Side-chain changes in a minibinder against a GST N-terminal domain-containing protein

The target is a GST N-terminal domain-containing protein from the Bacteroidota/Chlorobiota group.

Target sequence, possibly a single domain of the protein: MITLYRRPDGEEADEIQAALDEMVVAYETETIEGEAARPDDVPTLPALRDDGDVITGAEALREHLDHLCELMAEWDRFQSDACYVDGEGTVC

Starting minibinder, 78 residues: SMLMRMMMKMELRKEAERSILAVEKVLRKDGPDPVMESLLSKFKDLVAAIPAAEDVNEAFKRHRFLILDSIKERKRNQ

Predicted structure:
Amino acid sequence: MITLYRRPDGEEADEIQAALDEMVVAYETETIEGEAARPDDVPTLPALRDDGDVITGAEALREHLDHLCELMAEWDRFQSDACYVDGEGTVC
Amino acid sequence: SMLMRMMMKMELRKEAERSILAVEKVLRKDGPDPVMESLLSKFKDLVAAIPAAEDVNEAFKRHRFLILDSIKERKRNQ
Repeated sequence: MITLYRRPDGEEADEIQAALDEMVVAYETETIEGEAARPDDVPTLPALRDDGDVITGAEALREHLDHLCELMAEWDRFQSDACYVDGEGTVC
Repeated sequence: SMLMRMMMKMELRKEAERSILAVEKVLRKDGPDPVMESLLSKFKDLVAAIPAAEDVNEAFKRHRFLILDSIKERKRNQ
């Protein structure tokens, strides 16, 4: 599960959300209004939680988003290879 | 519209069946893998749920998330 923790307004958070939308993957958004609503394990906003790992900071967030994009591109290569292994008998 | 939803469901089923075939081919080539077999089961469950899906766009996003999980698991096993 991917969760974006963000404030209601923020250019960086908007950019992260747009990147997730472009990947067309399921994610949840948690909008944080005030310090009390912020989870203890989320030290700064915006932040991503991916399978329990919390990613914060502009550089780390960018690197994680790039990593997710690369995984999806690898799937496209993987699926193409699997489709062509036995030629005409494979659905592709 | 009702027709548009039917066409989107047909396309999602097609894409998910391609994912099933890709995972099945890996299991035949690389041998039994309980985590990959679990993911295959999740892909099959997604396909079975398509006819009754109320939000087809969300179902597309769930399929893409399962793809992401599949590739993460494959990389852990290599």

All structures and binding effects described here come from computation, not from measurement.

1. Each round alters the parent, the best design so far, which at first is the starting sequence. The binder's Ser19, in helix 1, only grazes the target's Trp75 and Gln79. Is Ser19Arg likely to make the binder stickier toward the target? No, likely less sticky, so the parent stays. The variant cannot be placed on the target with confidence. Arginine may be too large for this spot, but there are no reliable contacts to confirm that.

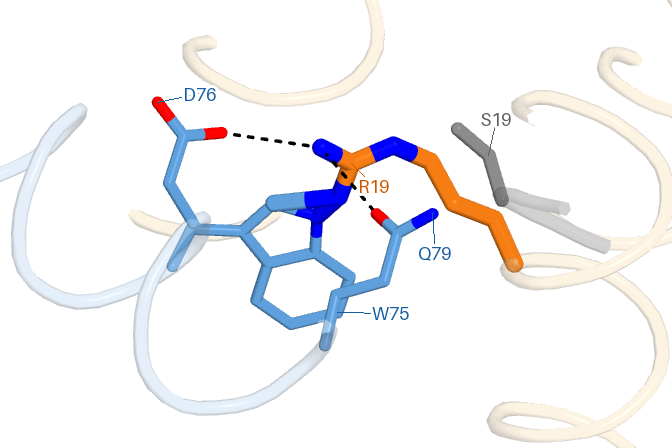
Ser19Arg, with the old side chain in gray, the new one in orange and the target's Trp75, Asp76 and Gln79 in blue. Here and below, any dashes link polar atoms that lie close in one sampled model; a bond that most other predictions lack is treated as absent in the text.

2. The binder's Lys61, in helix 3, lies against the target's loop residues Val24, Val25 and Ala26, sharing a backbone hydrogen bond with the last. Which direction does the predicted affinity move with Lys61Trp? Downward, and the change is dropped. No dependable binding arrangement emerges, perhaps because a rigid, bulky ring cannot follow the loop as a flexible chain can.

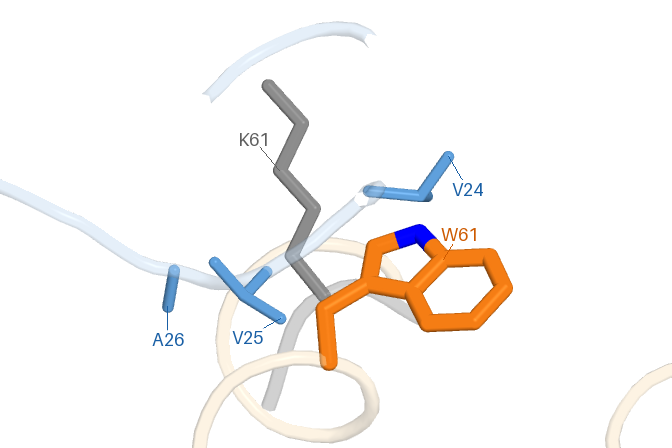
Lys61Trp, overlaid on the parent's pose, beside the target's Val24, Val25 and Ala26.

3. The binder's Lys25 touches the target's Ala82 and Val85 and hydrogen-bonds to the Ala82 backbone, while the binder's Phe65 rests on the target's Met1 and Ile2. Is Lys25Asn/Phe65Ser an upgrade? Yes, a large predicted upgrade, and it becomes the parent. Asn25 keeps the backbone bond, and Ser65 bonds to the backbone of the target's Ala26, which loses its bond to the binder's Lys61. The binder's Ala22 and Leu39 now reach the target's Gln79 and Trp75, respectively. Shorter polar side chains may let the helices settle closer, though neither change can be credited alone.

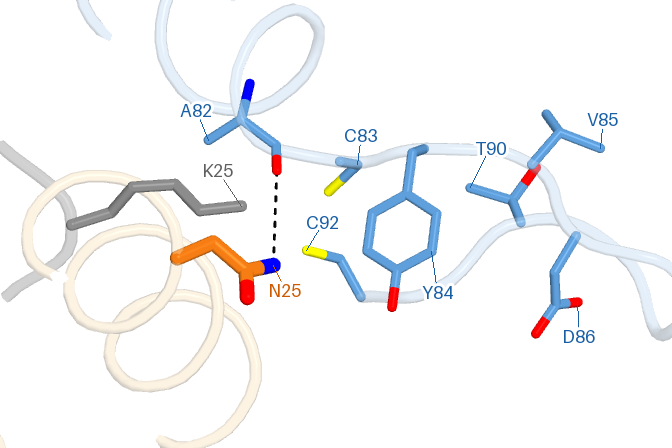
Lys25Asn, with the target's stretch from Ala82 to Asp86, plus Thr90 and Cys92.

4. The binder's Leu39 and Ile67 both lean on the target's Trp75, and Ile67 also meets the target's Met72. Is Leu39Ser/Ile67Arg likely to make the binder stickier? No, likely far less sticky, and the parent stands. The variant's position on the target is uncertain. Lost nonpolar surface or a long, charged side chain crowding the tryptophan could be responsible, and this round cannot separate them.

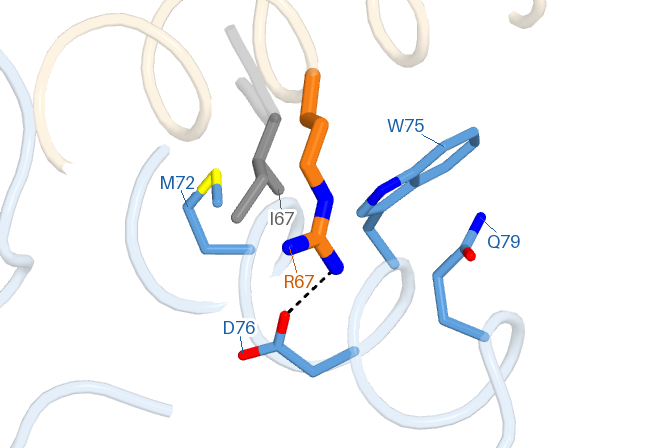
Ile67Arg among the target's Met72, Trp75, Asp76 and Gln79.

5. The parent's Leu39 reaches the target's Trp75 from helix 2. Which direction does the modelled affinity move with Leu39Ile? Nowhere; it stays about where it was, and leucine is kept. Ile39 has no lasting contact, and the binder's Ala22 and Phe43 lose contacts too. However, the binder's Val23 and Ser70 now meet the tryptophan, which may even things out.

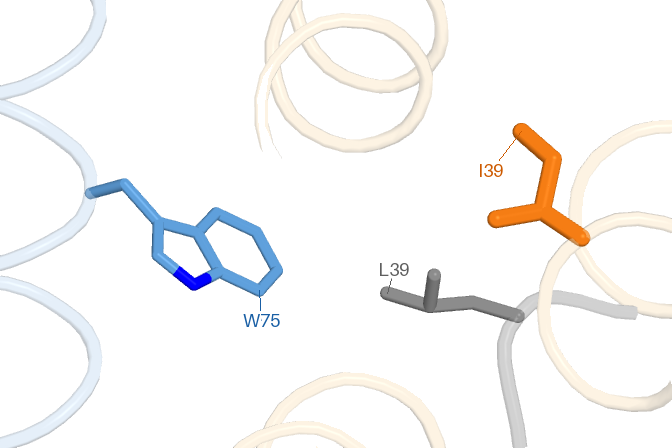
Leu39Ile and the target's Trp75.

6. The binder's Arg18, in helix 1, rests against the target's Cys92. Is Arg18Glu an upgrade? No, a predicted downgrade, and it is set aside. Glu18 merely brushes the target's Gln79. The target is rich in acidic residues, so an added negative charge is plausibly unwelcome.

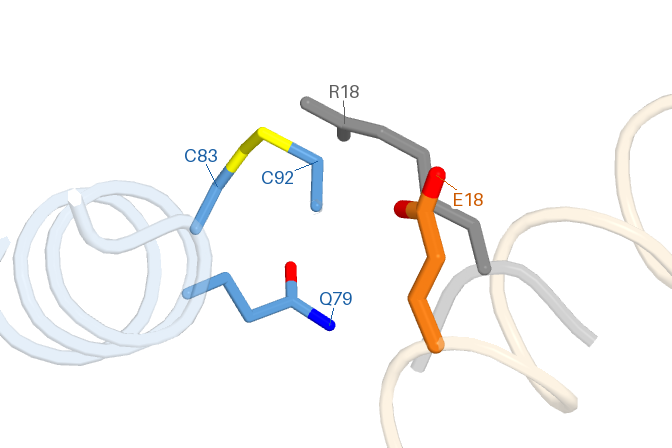
Arg18Glu near the target's Gln79, Cys83 and Cys92.

7. The binder's Met36, in helix 2, touches the target's Phe78. Is Met36Val likely to make the binder stickier? No, likely less sticky, so methionine stays. Val36 makes no consistent contact, the binder's Leu39 and Phe43 leave the target's Trp75, and the binder's Lys72 leaves the target's Leu71. Valine is probably too short to span the gap, and the surrounding packing seems to loosen as a result.

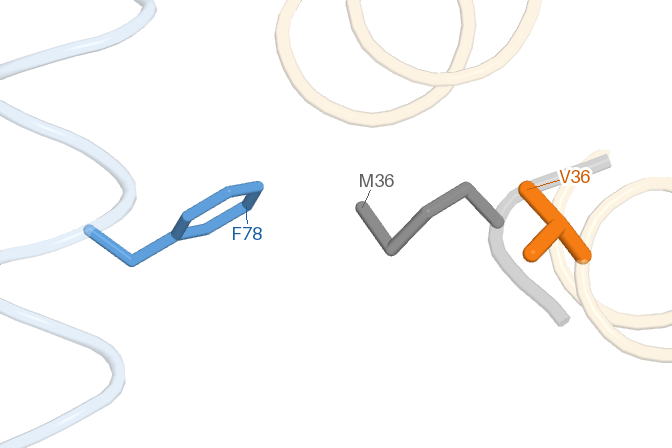
Met36Val and the target's Phe78.

8. The binder's Ala22, in helix 1, sits against the target's Gln79. Which direction does the computed affinity move with Ala22Thr? Upward, making this the new parent. Thr22 hydrogen-bonds to that glutamine and contacts the target's Trp75 and Phe78. The binder's Val23 and Ser70 replace its Leu39 and Phe43 on the tryptophan, and its Arg18 parts from the target's Cys92. Threonine likely suits this mixed surface by offering a methyl group to the rings and a hydroxyl to the glutamine.

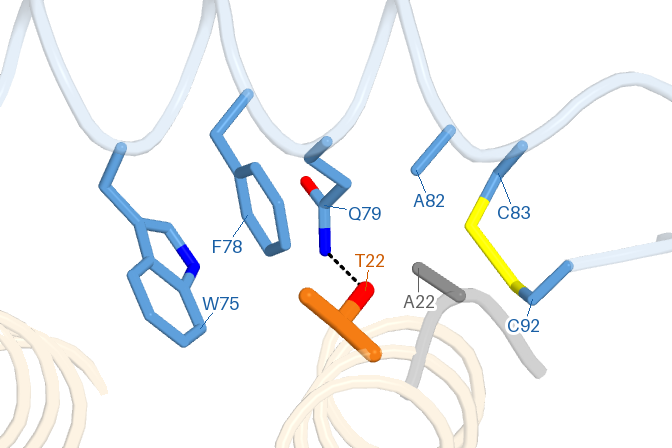
Ala22Thr with target residues including Trp75, Phe78 and Gln79.

9. The binder's Ile67, in helix 3, contacts the target's Met72 and Trp75. Is Ile67Gln an upgrade? Yes, a large predicted upgrade, carried forward as the parent. Gln67 retains only the tryptophan contact. Nearby, the binder's Arg64 trades a hydrogen bond to the target's Met23 backbone for a salt bridge with the target's Asp76, and the binder's Lys75 settles against the target's Glu74. The benefit may be indirect, with glutamine, slimmer near the backbone, giving its neighbors room to rearrange.

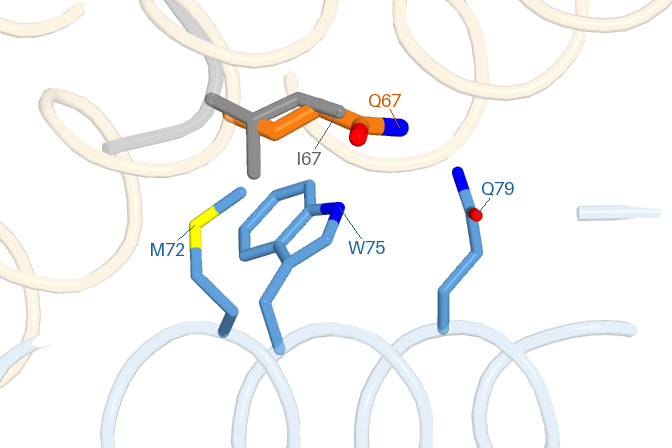
Ile67Gln beside the target's Met72, Trp75 and Gln79.

10. The parent's Lys61 still lies along the target's Val24, Val25 and Ala26. Is Lys61Arg likely to make the binder stickier? No, likely unchanged, and lysine remains. Arg61 covers the same loop and regains the backbone hydrogen bond to Ala26 without evident benefit. Either long, flexible, positive side chain appears to serve.

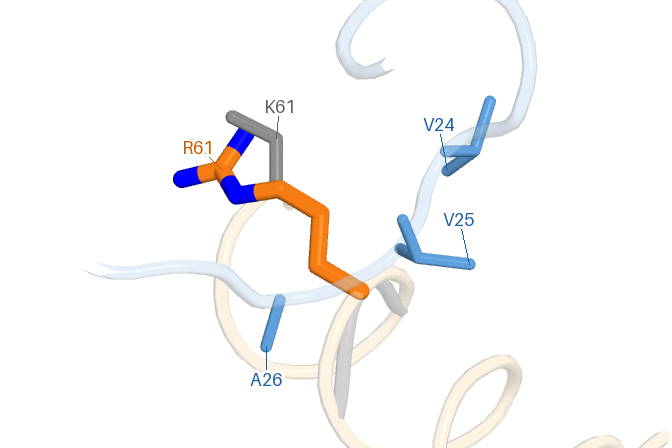
Lys61Arg along the target's Val24, Val25 and Ala26.

11. The binder's Ser70 touches the target's Trp75, while the binder's Lys72 forms salt bridges with the target's Asp50 and Asp51 and leans on the target's Leu71. Which direction does the predicted affinity move with Ser70Thr/Lys72Phe? Sharply downward, so the parent is retained. Thr70 still meets the tryptophan, but Phe72 finds no stable partner. Among other shifts, the binder's Arg64 loses its bridge to the target's Asp76. Lost charge pairing is the likeliest cause, although neither change is tested alone.

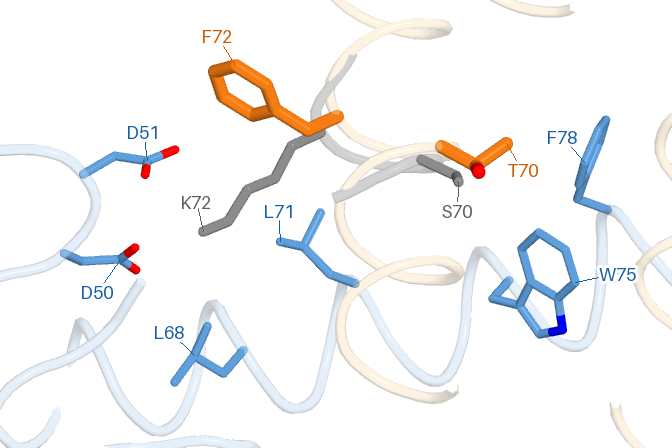
Ser70Thr/Lys72Phe with target residues including Asp50, Asp51, Leu71 and Trp75.

12. The binder's Arg62, in helix 3, only skims the target's Ala26. Is Arg62Val an upgrade? No, more of a sidegrade by prediction, and it is not adopted. Val62 is just as peripheral, which probably explains the indifference. The binder's Leu68 slips off the target's Met72 at no apparent cost.

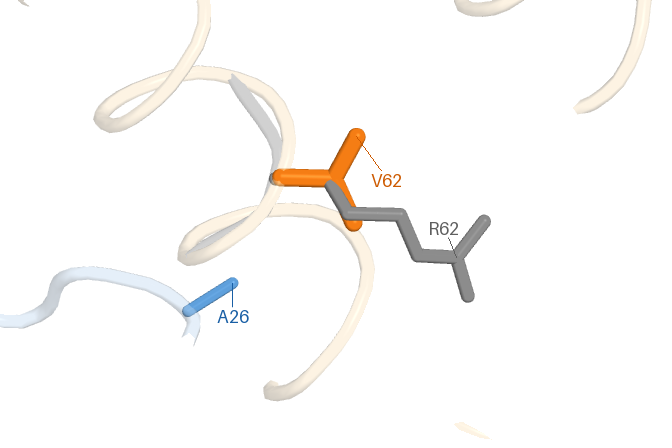
Arg62Val and the target's Ala26.

13. The parent thus keeps Arg62 and its glancing contact with the target's Ala26. Is Arg62Ile likely to make the binder stickier? No, likely unchanged, and the parent stays. Ile62 hardly reaches the alanine, and the binder's Leu68 again leaves the target's Met72. Neither positive charge nor nonpolar bulk seems to matter much at this edge.

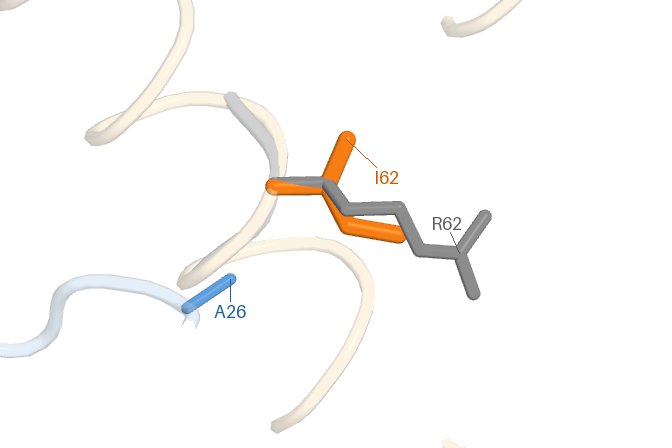
Arg62Ile and the target's Ala26.

14. The binder's Ile71, in helix 3, nestles among Leu71, Glu74 and Trp75 on a target helix. Which direction does the expected affinity move with Ile71Tyr? Steeply downward, and the change is discarded. The variant has no trustworthy placement. A broad, rigid ring probably cannot fit where the two helices meet.

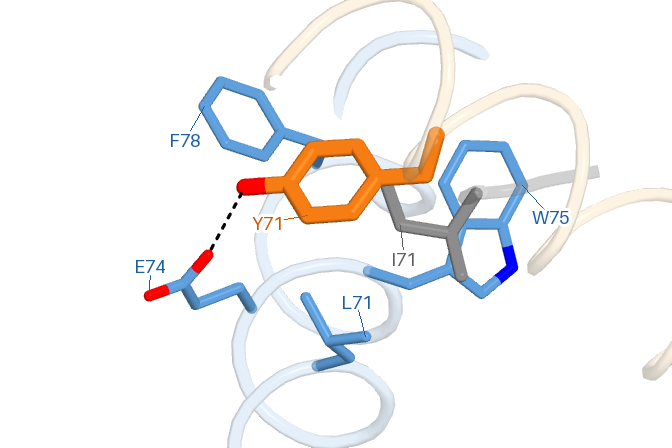
Ile71Tyr facing the target's Leu71, Glu74, Trp75 and Phe78.

15. The binder's Thr22 contacts the target's Trp75, Phe78 and Gln79, hydrogen-bonding to the last, and the binder's Ile71 contacts the target's Leu71, Glu74 and Trp75. Is Thr22Lys/Ile71Met an upgrade? No, a predicted sidegrade, so neither change is kept. Lys22 lies against both aromatic residues and hydrogen-bonds to their backbones, while Met71 keeps isoleucine's partners. Contacts lost by the binder's Arg18, Leu21 and Lys72 may offset any gain.

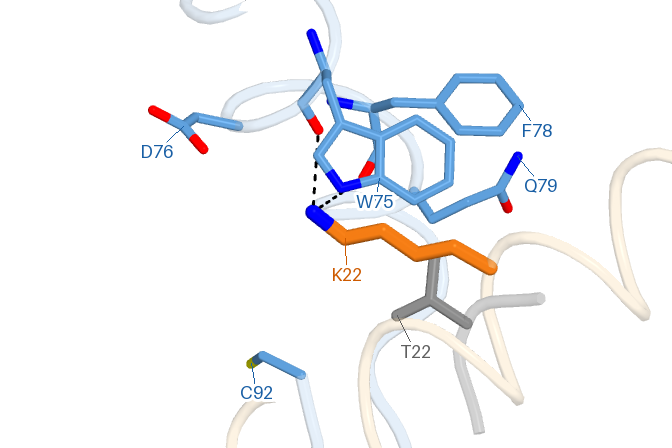
Thr22Lys with target residues including Trp75, Phe78 and Gln79.

16. In the current parent, Arg18 touches the target's Gln79 and Cys92. Is Arg18Ala likely to make the binder stickier? No, likely unchanged, and arginine stays. Ala18 only grazes those residues and the target's Cys83, and the binder's Leu68 loses the target's Met72. Since arginine appears dispensable, the penalty in round 6 probably comes from introducing glutamate.

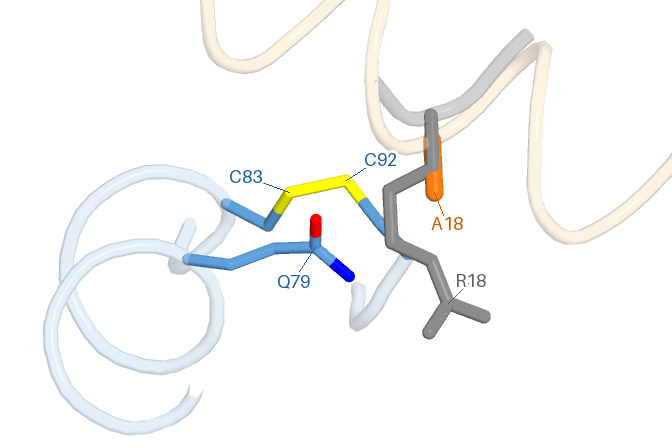
Arg18Ala near the target's Gln79, Cys83 and Cys92.

17. The parent's Ile71 remains against the target's Leu71, Glu74 and Trp75. Which direction does the predicted affinity move with Ile71Met alone? Nowhere to speak of, so the parent holds. Met71 has the same partners, and the binder's Arg18 gains a backbone hydrogen bond to the target's Gln79. Flexible methionine can presumably adapt to a space that tyrosine cannot. This also suggests that Thr22Lys is roughly neutral in round 15.

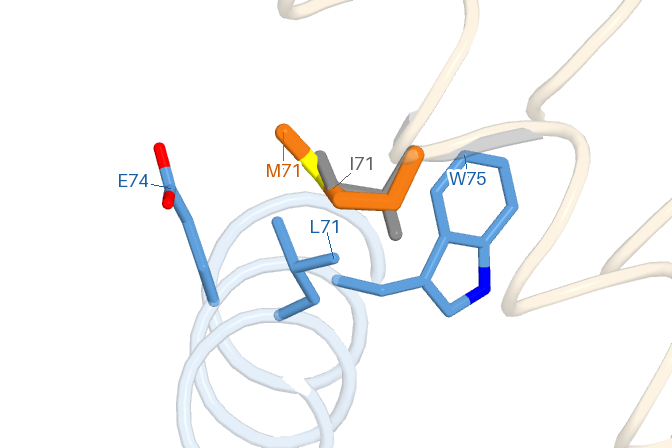
Ile71Met facing the target's Leu71, Glu74 and Trp75.

The best design of the series is the parent from round 9. It carries Ala22Thr/Lys25Asn/Phe65Ser/Ile67Gln, ranks far above the start in the predictions, and has a confidently modelled interface.

Final sequence: SMLMRMMMKMELRKEAERSILTVENVLRKDGPDPVMESLLSKFKDLVAAIPAAEDVNEAFKRHRSLQLDSIKERKRNQ

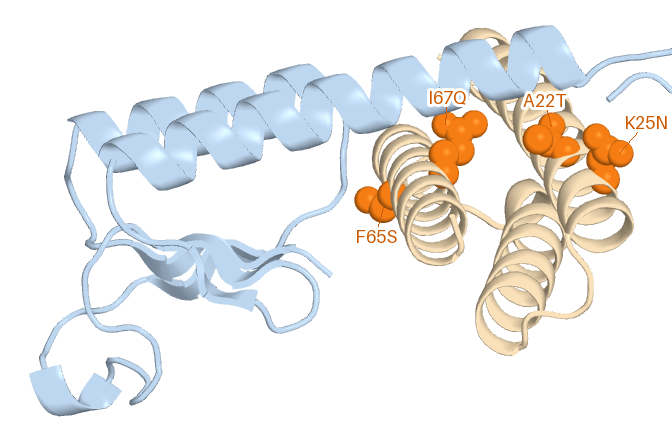
The whole final complex, with the target in pale blue, the binder in pale orange and the side chains that differ from the start as orange spheres.

The predictions favor a binder whose helix 3 runs along the target's Leu71, Met72 and Trp75. On that binder helix, Leu68 supplies nonpolar packing, position 71 suits isoleucine or methionine, and position 67 does much better with glutamine than with isoleucine. Around this core, the binder's Arg64, Lys72 and Lys75 pair with the target's Asp76, Asp50 and Asp51, and Glu74, respectively, and lysine or arginine at binder position 61 follows the target loop from Val24 to Ala26.

Near the target's Phe78, the predictions favor the reach of the binder's Met36 and a residue at 22 that both packs and hydrogen-bonds, such as threonine. The binder's small, polar Asn25 and Ser65, each bonded to target backbone, are favored as a pair, while position 62 is tolerant. The binder changes to avoid are glutamate at 18, arginine at 19, valine at 36, tryptophan at 61 and tyrosine at 71, along with the combinations Leu39Ser/Ile67Arg and Ser70Thr/Lys72Phe.